Mutational analysis of a minibinder against a Pseudoxanthomonas diphosphokinase

The target was 2-amino-4-hydroxy-6-hydroxymethyldihydropteridine diphosphokinase from Pseudoxanthomonas.

Target sequence: MSTETYRYILLLGSASSPVAEAGESRREQQLRRARDLLKQRGKVLARSGVVHADSVVPGDGDRYVNQALLFASSLPREAFGAWLKTLEQRLGRGEGEGACAIDIDLVGECDAQGRMLWENAGKLEHALFRELVGRVVRR

Starting binder sequence: KFNFNLKSLKKPSKDIIDLIEVMIEALEIFGKSGKKKLSKEEKKILKDIFKILLKASKKLKDKEERKLFGAFAKAFYKAL

Co-folded model of the target and the binder:
């Protein structure tokens, strides 16, 4: 079949340290904008709830909102990863000054039964991230 | 600004169209008129994207598609 579909696992993260006045609402708004842009080239199959956490980087005072997605796309891994980089730039640049920083991490891929085909272990070292990913693949 | 000429391809595959569209999206973010000077960080991000797309293009089934995309990606990479 010429229309292959890949099931990617994404970890979204947003912090608003440069633009603190909007706080939690702005961070969650950026997650929504990221999901909307992602839908231009695929479908959100599942998502975790949004979790608020301190940064996993020691000494970083920023607070983050995180969400995991199971995402269907027809782009093969390399092209998909390149496309995600363009979305991060669009989200960080397109709203001009005060735009909230966002990460869209490609952390793995699973089959239709939710079995992991590969994972980016470096992105999943923190237990919170492993738990969020588990929520979208175990369903 | 680059304009992809696909006239040498009679029926381009979905795969090369996907690669070209991602490359154009990357270029539109950074090089609107082609006259604006890119920062060091912007050049690095574009170079990383082009490296990934070039690697992906090696998996295209059509030899002429691989050559066409490869030539464009390398030209952009060297121009940065």
């Amino acid at each position: 079949m010429s229309t292959e579909t890949y099931r990617y696992i994404l970890l979204l993260g947003s912090a608003s340290s440069p633009v603190a006045e909007a706080g939690e609402s702005r961070r969650e708004q950026q997650l929504r904008r990221a999901r909307d842009l992602l839908k231009q080239r695929g479908k959100v199959l599942a998502r975790s709830g949004v979790v608020h956490a301190d940064s996993v980087v020691p000494g970083d005072g920023d607070r983050y909102v995180n969400q995991a997605l199971l995402f269907a796309s027809s782009l093969p891994r390399e092209a998909f990863g390149a496309w995600l980089k363009t979305l991060e730039q669009r989200l960080g640049r397109g709203e001009g000054e005060g735009a909230c920083a966002i990460d869209i991490d490609l952390v793995g891929e699973c089959d239709a039964q939710g079995r992991m085909l590969w994972e980016n272990a470096g992105k999943l070292e923190h237990a919170l991230f492993r738990e969020l990913v588990g929520r979208v693949v175990r369903r | 600004k680059f304009n992809f000429n696909l006239k040498s391809l009679k029926k381009p595959s979905k795969d090369i169209i996907d690669l070209i569209e991602v490359m154009i999206e990357a270029l539109e973010i950074f090089g609107k008129s082609g006259k604006k000077k890119l920062s060091k960080e912007e050049k690095k991000i574009l170079k990383d994207i082009f490296k990934i797309l070039l690697k992906a293009s090696k998996k295209l089934k059509d030899k002429e598609e691989r050559k066409l995309f490869g030539a464009f990606a390398k030209a952009f990479y060297k121009a940065l």

All structures and binding outcomes were computed predictions, and none was confirmed by experiment.

1. I29V, in the binder's first helix, was favorable for predicted binding. Ile29 had rested against target Thr86 and Gln89. The shorter valine kept Gln89, met target Arg90 and formed a backbone hydrogen bond with target Arg93, perhaps because the helix could settle differently. Binder Glu42 gained a hydrogen bond to target Gln89, while binder Lys14 lost one to target Ser74. This variant became the working design.

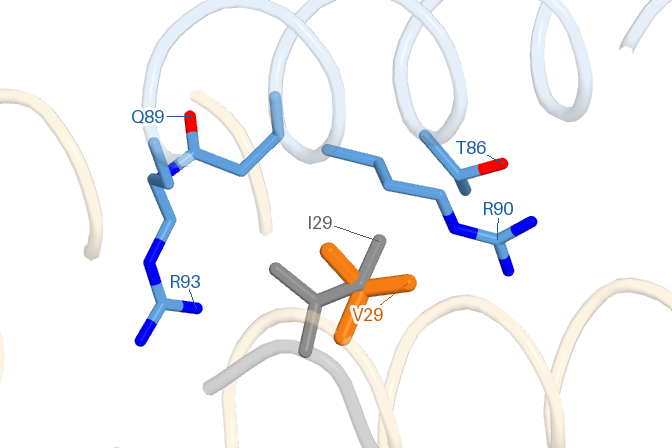
I29V with target Thr86, Gln89, Arg90 and Arg93, showing the old side chain in gray, the new one in orange and target residues in blue. Throughout, dashed lines are the polar contacts of just the one model drawn; a bond that most other predictions lack is treated as absent in the text.

2. With I49L, in the second helix, predicted binding went down. Leucine kept the isoleucine's contact with target Lys85 and added target Ala82. Despite some gains elsewhere, binder Val22 lost Ala82, binder Ile52 lost Lys85, and binder Glu42 lost its hydrogen bond to target Gln89. Moving the side-chain branch may have disturbed the neighboring packing. The working design kept Ile49.

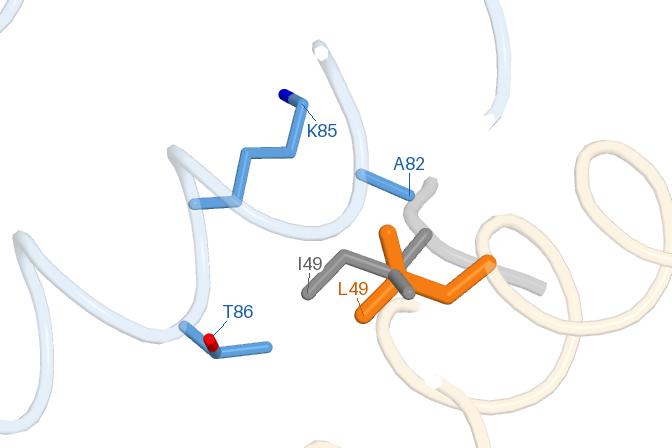
I49L with target Ala82, Lys85 and Thr86.

3. I49L combined with L53N, both in the second helix, amounted to a large loss for predicted binding. Binder Ile49 and Leu53 had lain against target Lys85 and Ala82, respectively, and the variant could not be placed reliably on the target. Since I49L alone had cost less, the asparagine appeared to add damage, plausibly because a polar amide is a poor partner for an alanine methyl group. Neither mutation was kept.

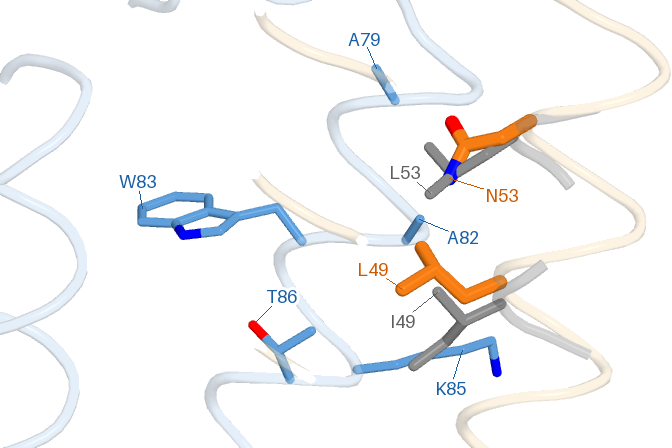
I49L and L53N laid onto the working design's pose, with target Ala79, Ala82, Trp83, Lys85 and Thr86.

4. Introducing E25R into the first helix gave a much weaker binder in the prediction. Glu25 had formed salt bridges with target Arg41 and Arg90 and a hydrogen bond with target Trp83. No dependable bound arrangement emerged for the variant. Arginine would put a positive charge between positive partners and remove a hydrogen-bond acceptor, which probably accounted for the result. Glu25 was retained.

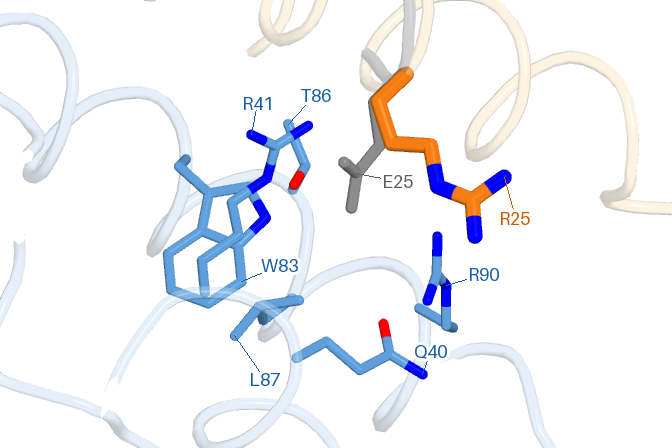
E25R laid onto the working design's pose, with target residues including Arg41, Trp83 and Arg90.

5. K37P, in the loop between the first two helices, had no appreciable effect on predicted binding. Neither lysine nor proline made lasting contact with the target. Proline restricts the backbone, but this loop position apparently accommodated it. The working design was unchanged.

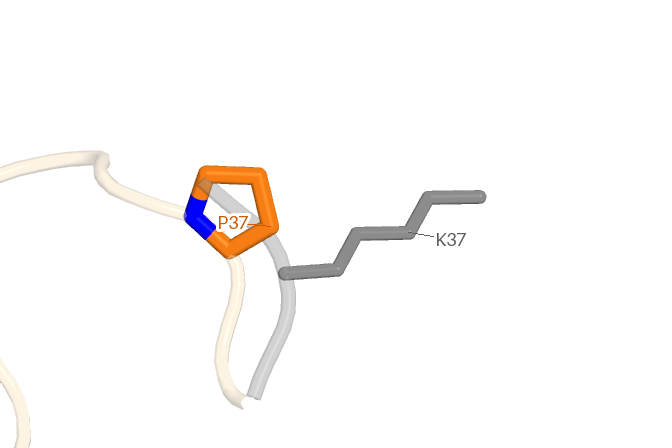
K37P, with no target residue near enough to be drawn.

6. With D18F and E25T together in the first helix, predicted binding fell sharply. Binder Asp18 had touched target Leu75, and binder Glu25 had engaged target Arg41, Trp83 and Arg90. The variant's placement was too uncertain to assign new contacts. A short, neutral threonine could not replace the salt bridges, a likely cause, although the effect of the phenylalanine was not separated. Both mutations were dropped.

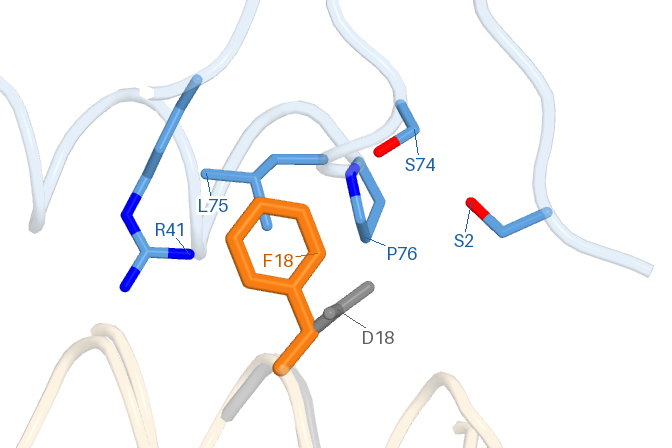
D18F laid onto the working design's pose, with target Ser2, Arg41, Ser74, Leu75 and Pro76.

7. L53A, in the second helix, represented a large loss for modelled binding. Leu53 had reached target Ala82, whereas alanine made no persistent target contact. Binder Glu42 also lost its hydrogen bond to target Gln89, and new contacts from binder Ala26 and Val29 to target Thr86 did not compensate. The small Ala82 side chain seemed to need a larger nonpolar partner to fill the space opposite it. Leu53 stayed.

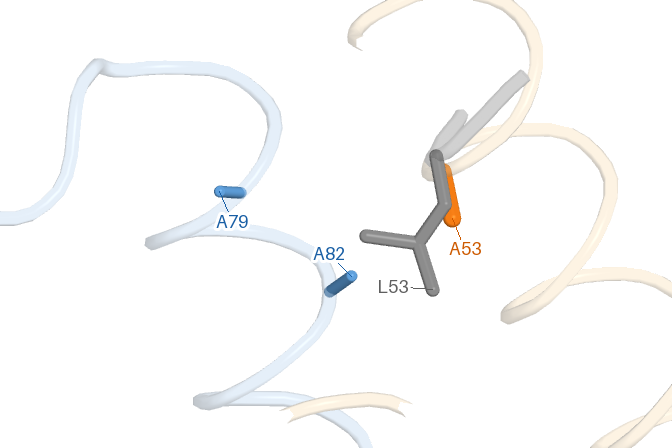
L53A with target Ala79 and Ala82.

8. Substituting L53H at the same site left a binder predicted to be weaker. Histidine met target Ala79 instead of Ala82. Binder Val22 also lost Ala82, although binder Asp15 and Asp18 gained hydrogen bonds to target Ser2 and Ser74, respectively. The penalty was smaller than with alanine, suggesting that the polar ring replaced some of leucine's bulk without matching its fit. The mutation was not kept.

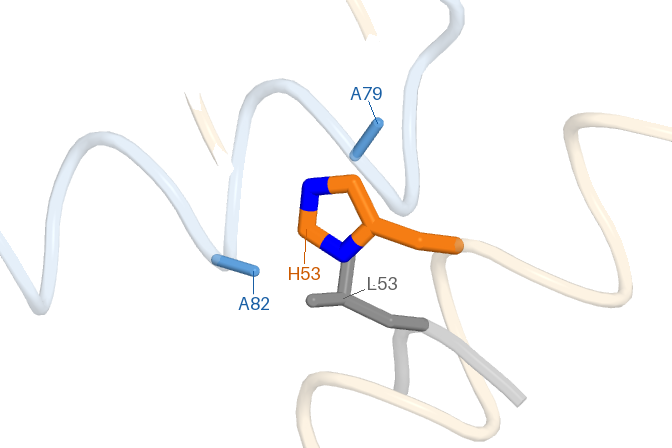
L53H with target Ala79 and Ala82.

9. V22D in the first helix, paired with K59H in the second, was strongly unfavorable for predicted binding. Val22 had sat among target Leu75, Ala82 and Trp83, and Lys59 had formed a salt bridge with target Glu78. The variant yielded no trustworthy complex. Burying a carboxylate in a nonpolar patch is costly, and a mostly neutral histidine is a poor substitute in a salt bridge, so either mutation could have contributed. Neither was adopted.

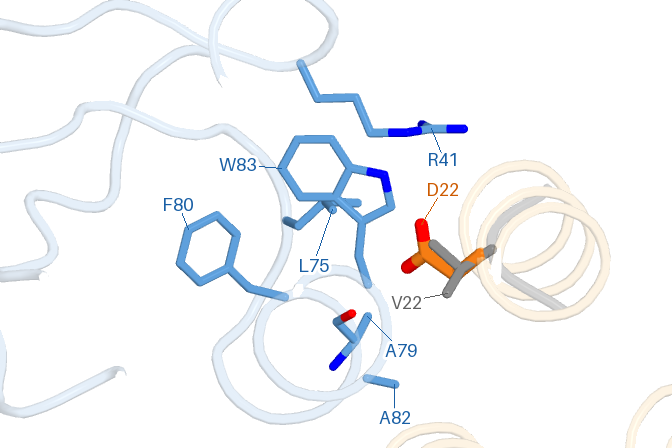
V22D laid onto the working design's pose, with target residues including Leu75, Ala82 and Trp83.

10. With D18Y in the first helix and I52V in the second, computed binding dropped steeply. Tyrosine kept the aspartate's contact with target Leu75 and added target Ser74. Valine kept the isoleucine's contact with target Glu78 but no longer reached target Lys85. Reduced packing at position 52 or an awkward ring at position 18 may have been responsible, but these modest changes did not explain the size of the drop. The working design stood.

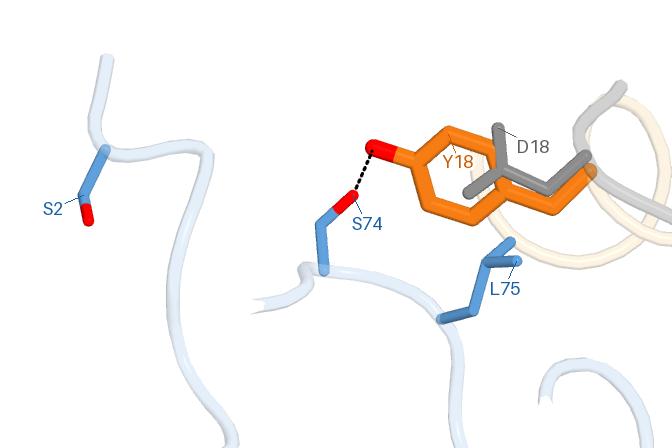
D18Y with target Ser2, Ser74 and Leu75.

11. L38P, in the loop after the first helix, counted as a loss for predicted binding. Neither residue contacted the target consistently, yet binder Ile52 lost target Lys85 and binder Ala56 lost target Glu78. The effect was presumably indirect, with proline altering the loop and the seating of the second helix in a way it had not at position 37. Leu38 was retained.

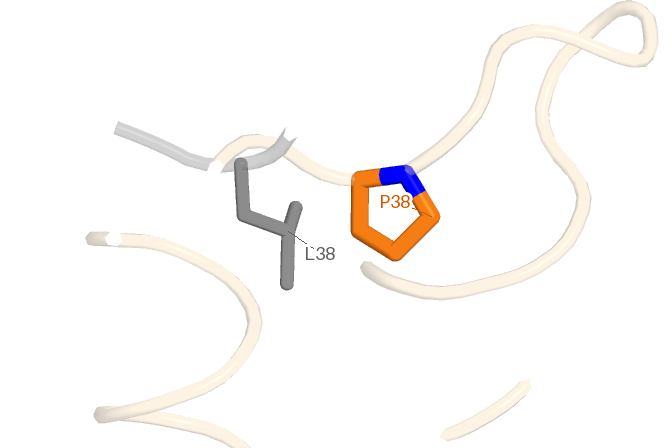
L38P, with no target residue near enough to be drawn.

12. Placing E21P and K32R in the first helix produced a far weaker binder in the model. Glu21 had formed a salt bridge with target Arg41, while Lys32 had only grazed target Arg93. The variant's position on the target could not be established. Proline removes both the charge and a backbone hydrogen needed within a helix, making it the likelier cause, but the mutations were not tested separately. Both were discarded.

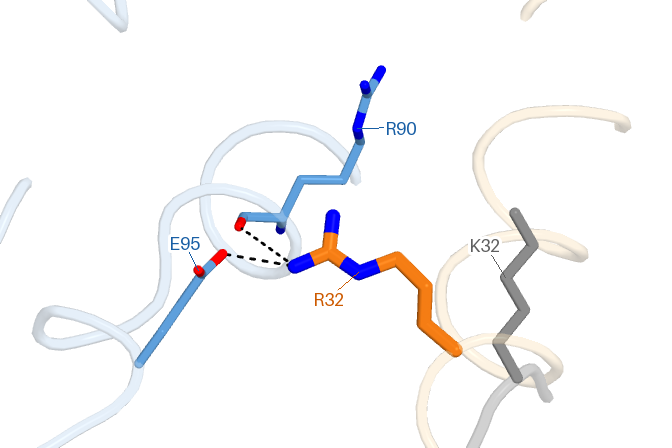
K32R with target Arg90 and Glu95.

13. E21M in the first helix, together with K59R in the second, was unfavorable for predicted binding. Methionine still lay against target Arg41 but could not form the glutamate's salt bridge. Arginine preserved the lysine's salt bridge with target Glu78. This suggested that the charge at binder position 21 mattered, although a cost from K59R could not be excluded. Neither mutation was carried forward.

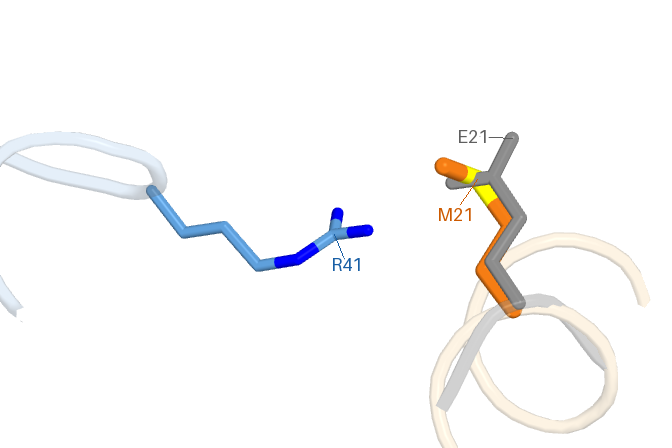
E21M with target Arg41.

14. With D18I in the first helix and D48E in the second, predicted binding went up. Ile18 contacted target Pro76, whereas the aspartate had touched target Leu75, and binder Val22 also lost Leu75. Asp48 had lacked a regular partner, but the longer glutamate reached target Lys85. A nonpolar residue beside a nonpolar loop segment and an acid near a lysine were both plausible benefits, and their shares were unresolved. This variant became the working design.

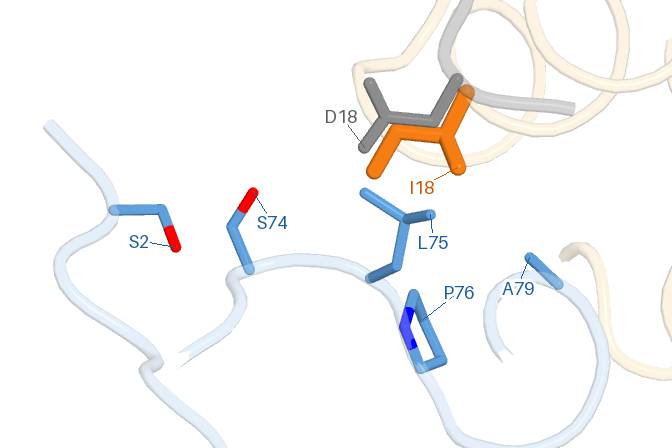
D18I with target Ser2, Ser74, Leu75, Pro76 and Ala79.

15. I52L, in the second helix, proved a gain for predicted binding. Leucine kept the isoleucine's contacts with target Glu78, Ala82 and Lys85 and added target Gly81. Branching farther from the backbone may have let it fill the hollow that glycine leaves on a helix surface. Binder Val29 gained target Thr86, binder Lys55 replaced Ala56 against target Glu78, and binder Ile18 lost target Pro76. The mutation joined the working design.

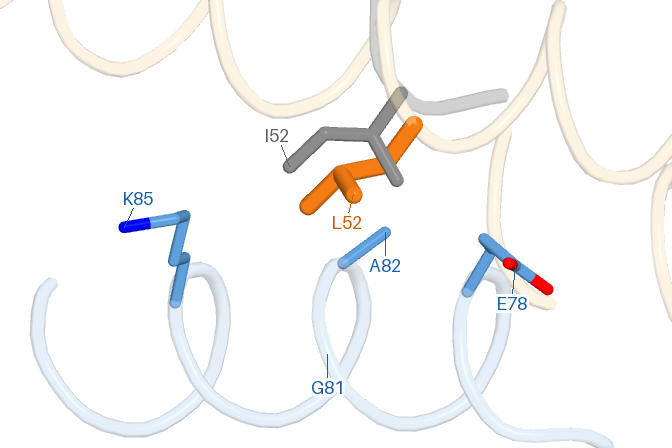
I52L with target Glu78, Gly81, Ala82 and Lys85.

16. Introducing I49T into the second helix gave a binder expected to be weaker. Threonine contacted target Ala82 in place of Lys85. Binder Glu25 gained a hydrogen bond to target Thr86, while binder Val29 lost its contact there. Because nonpolar leucine and beta-branched threonine had both fallen short, the site seemed to prefer isoleucine's combination of shape and hydrophobicity. Ile49 was kept.

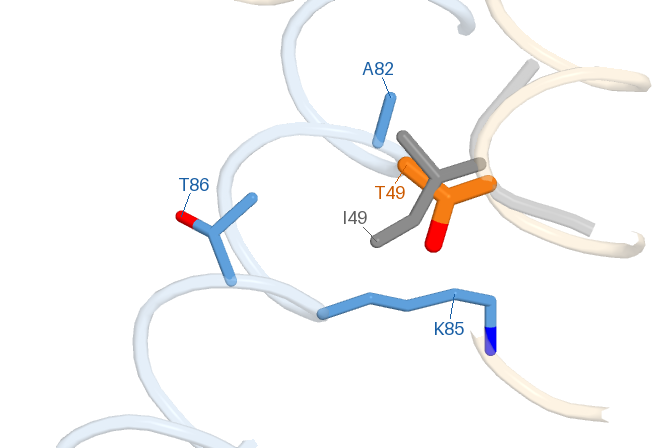
I49T with target Ala82, Lys85 and Thr86.

17. I45T in the binder's second helix and A79S in its third made essentially no difference to predicted binding. Ile45 had only brushed target Lys85 and Gln89, and threonine kept a marginal contact with Lys85. Binder position 79 had no stable target partner as either alanine or serine. Both sites were probably peripheral enough to accept small polar residues. The working design was unchanged.

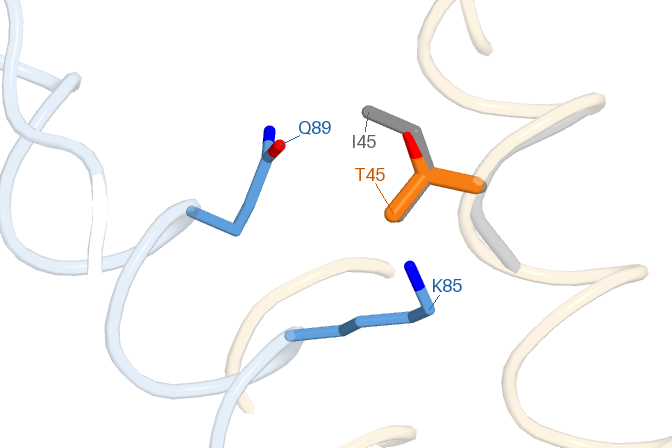
I45T with target Lys85 and Gln89.

18. With I18L, in the first helix, predicted binding stayed about level. Leucine kept the isoleucine's contact with target Leu75 and added target Ser74, while binder Ala56 regained target Glu78. The extra contacts brought no clear benefit, suggesting that this edge of the interface accepted either aliphatic shape. Ile18 was retained.

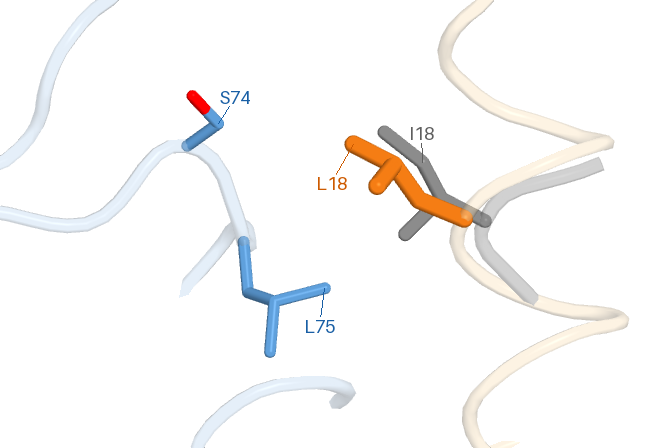
I18L with target Ser74 and Leu75.

The best design overall was variant 15, which carried D18I, I29V, D48E and I52L. Its interface was modelled with confidence, and its predicted binding was far better than that of the starting design.

Final binder sequence: KFNFNLKSLKKPSKDIIILIEVMIEALEVFGKSGKKKLSKEEKKILKEIFKLLLKASKKLKDKEERKLFGAFAKAFYKAL

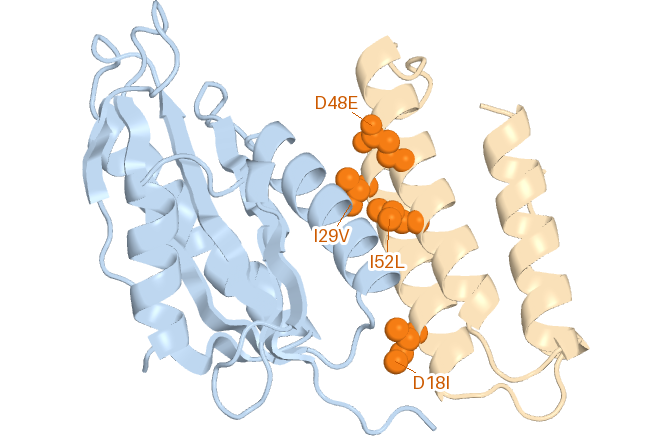
The whole final complex, with the target in pale blue, the binder in pale orange and the side chains that differ from the start as orange spheres.

Overall, the predictions favored two binder helices covering the target helix from Glu78 to Arg93, with a nonpolar center around target Ala82. Binder Val22 met target Ala82 and Trp83, binder Leu53 met Ala82, and binder Leu52 extended over target Gly81. Shape mattered in and around this center: the preferred binder residues were leucine at positions 52 and 53, isoleucine at 49 and the smaller valine at 29. Isoleucine and leucine served about equally at position 18, beside target Leu75.

Around the center, the predictions favored complementary charges. Binder Glu25 had the clearest support, bridging target Arg41 and Arg90 and hydrogen bonding to target Trp83. Binder Glu21, Glu48 and Lys59 formed salt bridges with target Arg41, Lys85 and Glu78, respectively, although these positions were changed only in pairs of mutations.

The predictions disfavored charge reversal at binder position 25, small or polar residues at 53, leucine or threonine at 49, and proline at 38. Paired mutations argued less firmly against removing the acid at 21 or 25, a charge at 22, an aromatic ring at 18, a shorter side chain at 52 and proline within the first helix.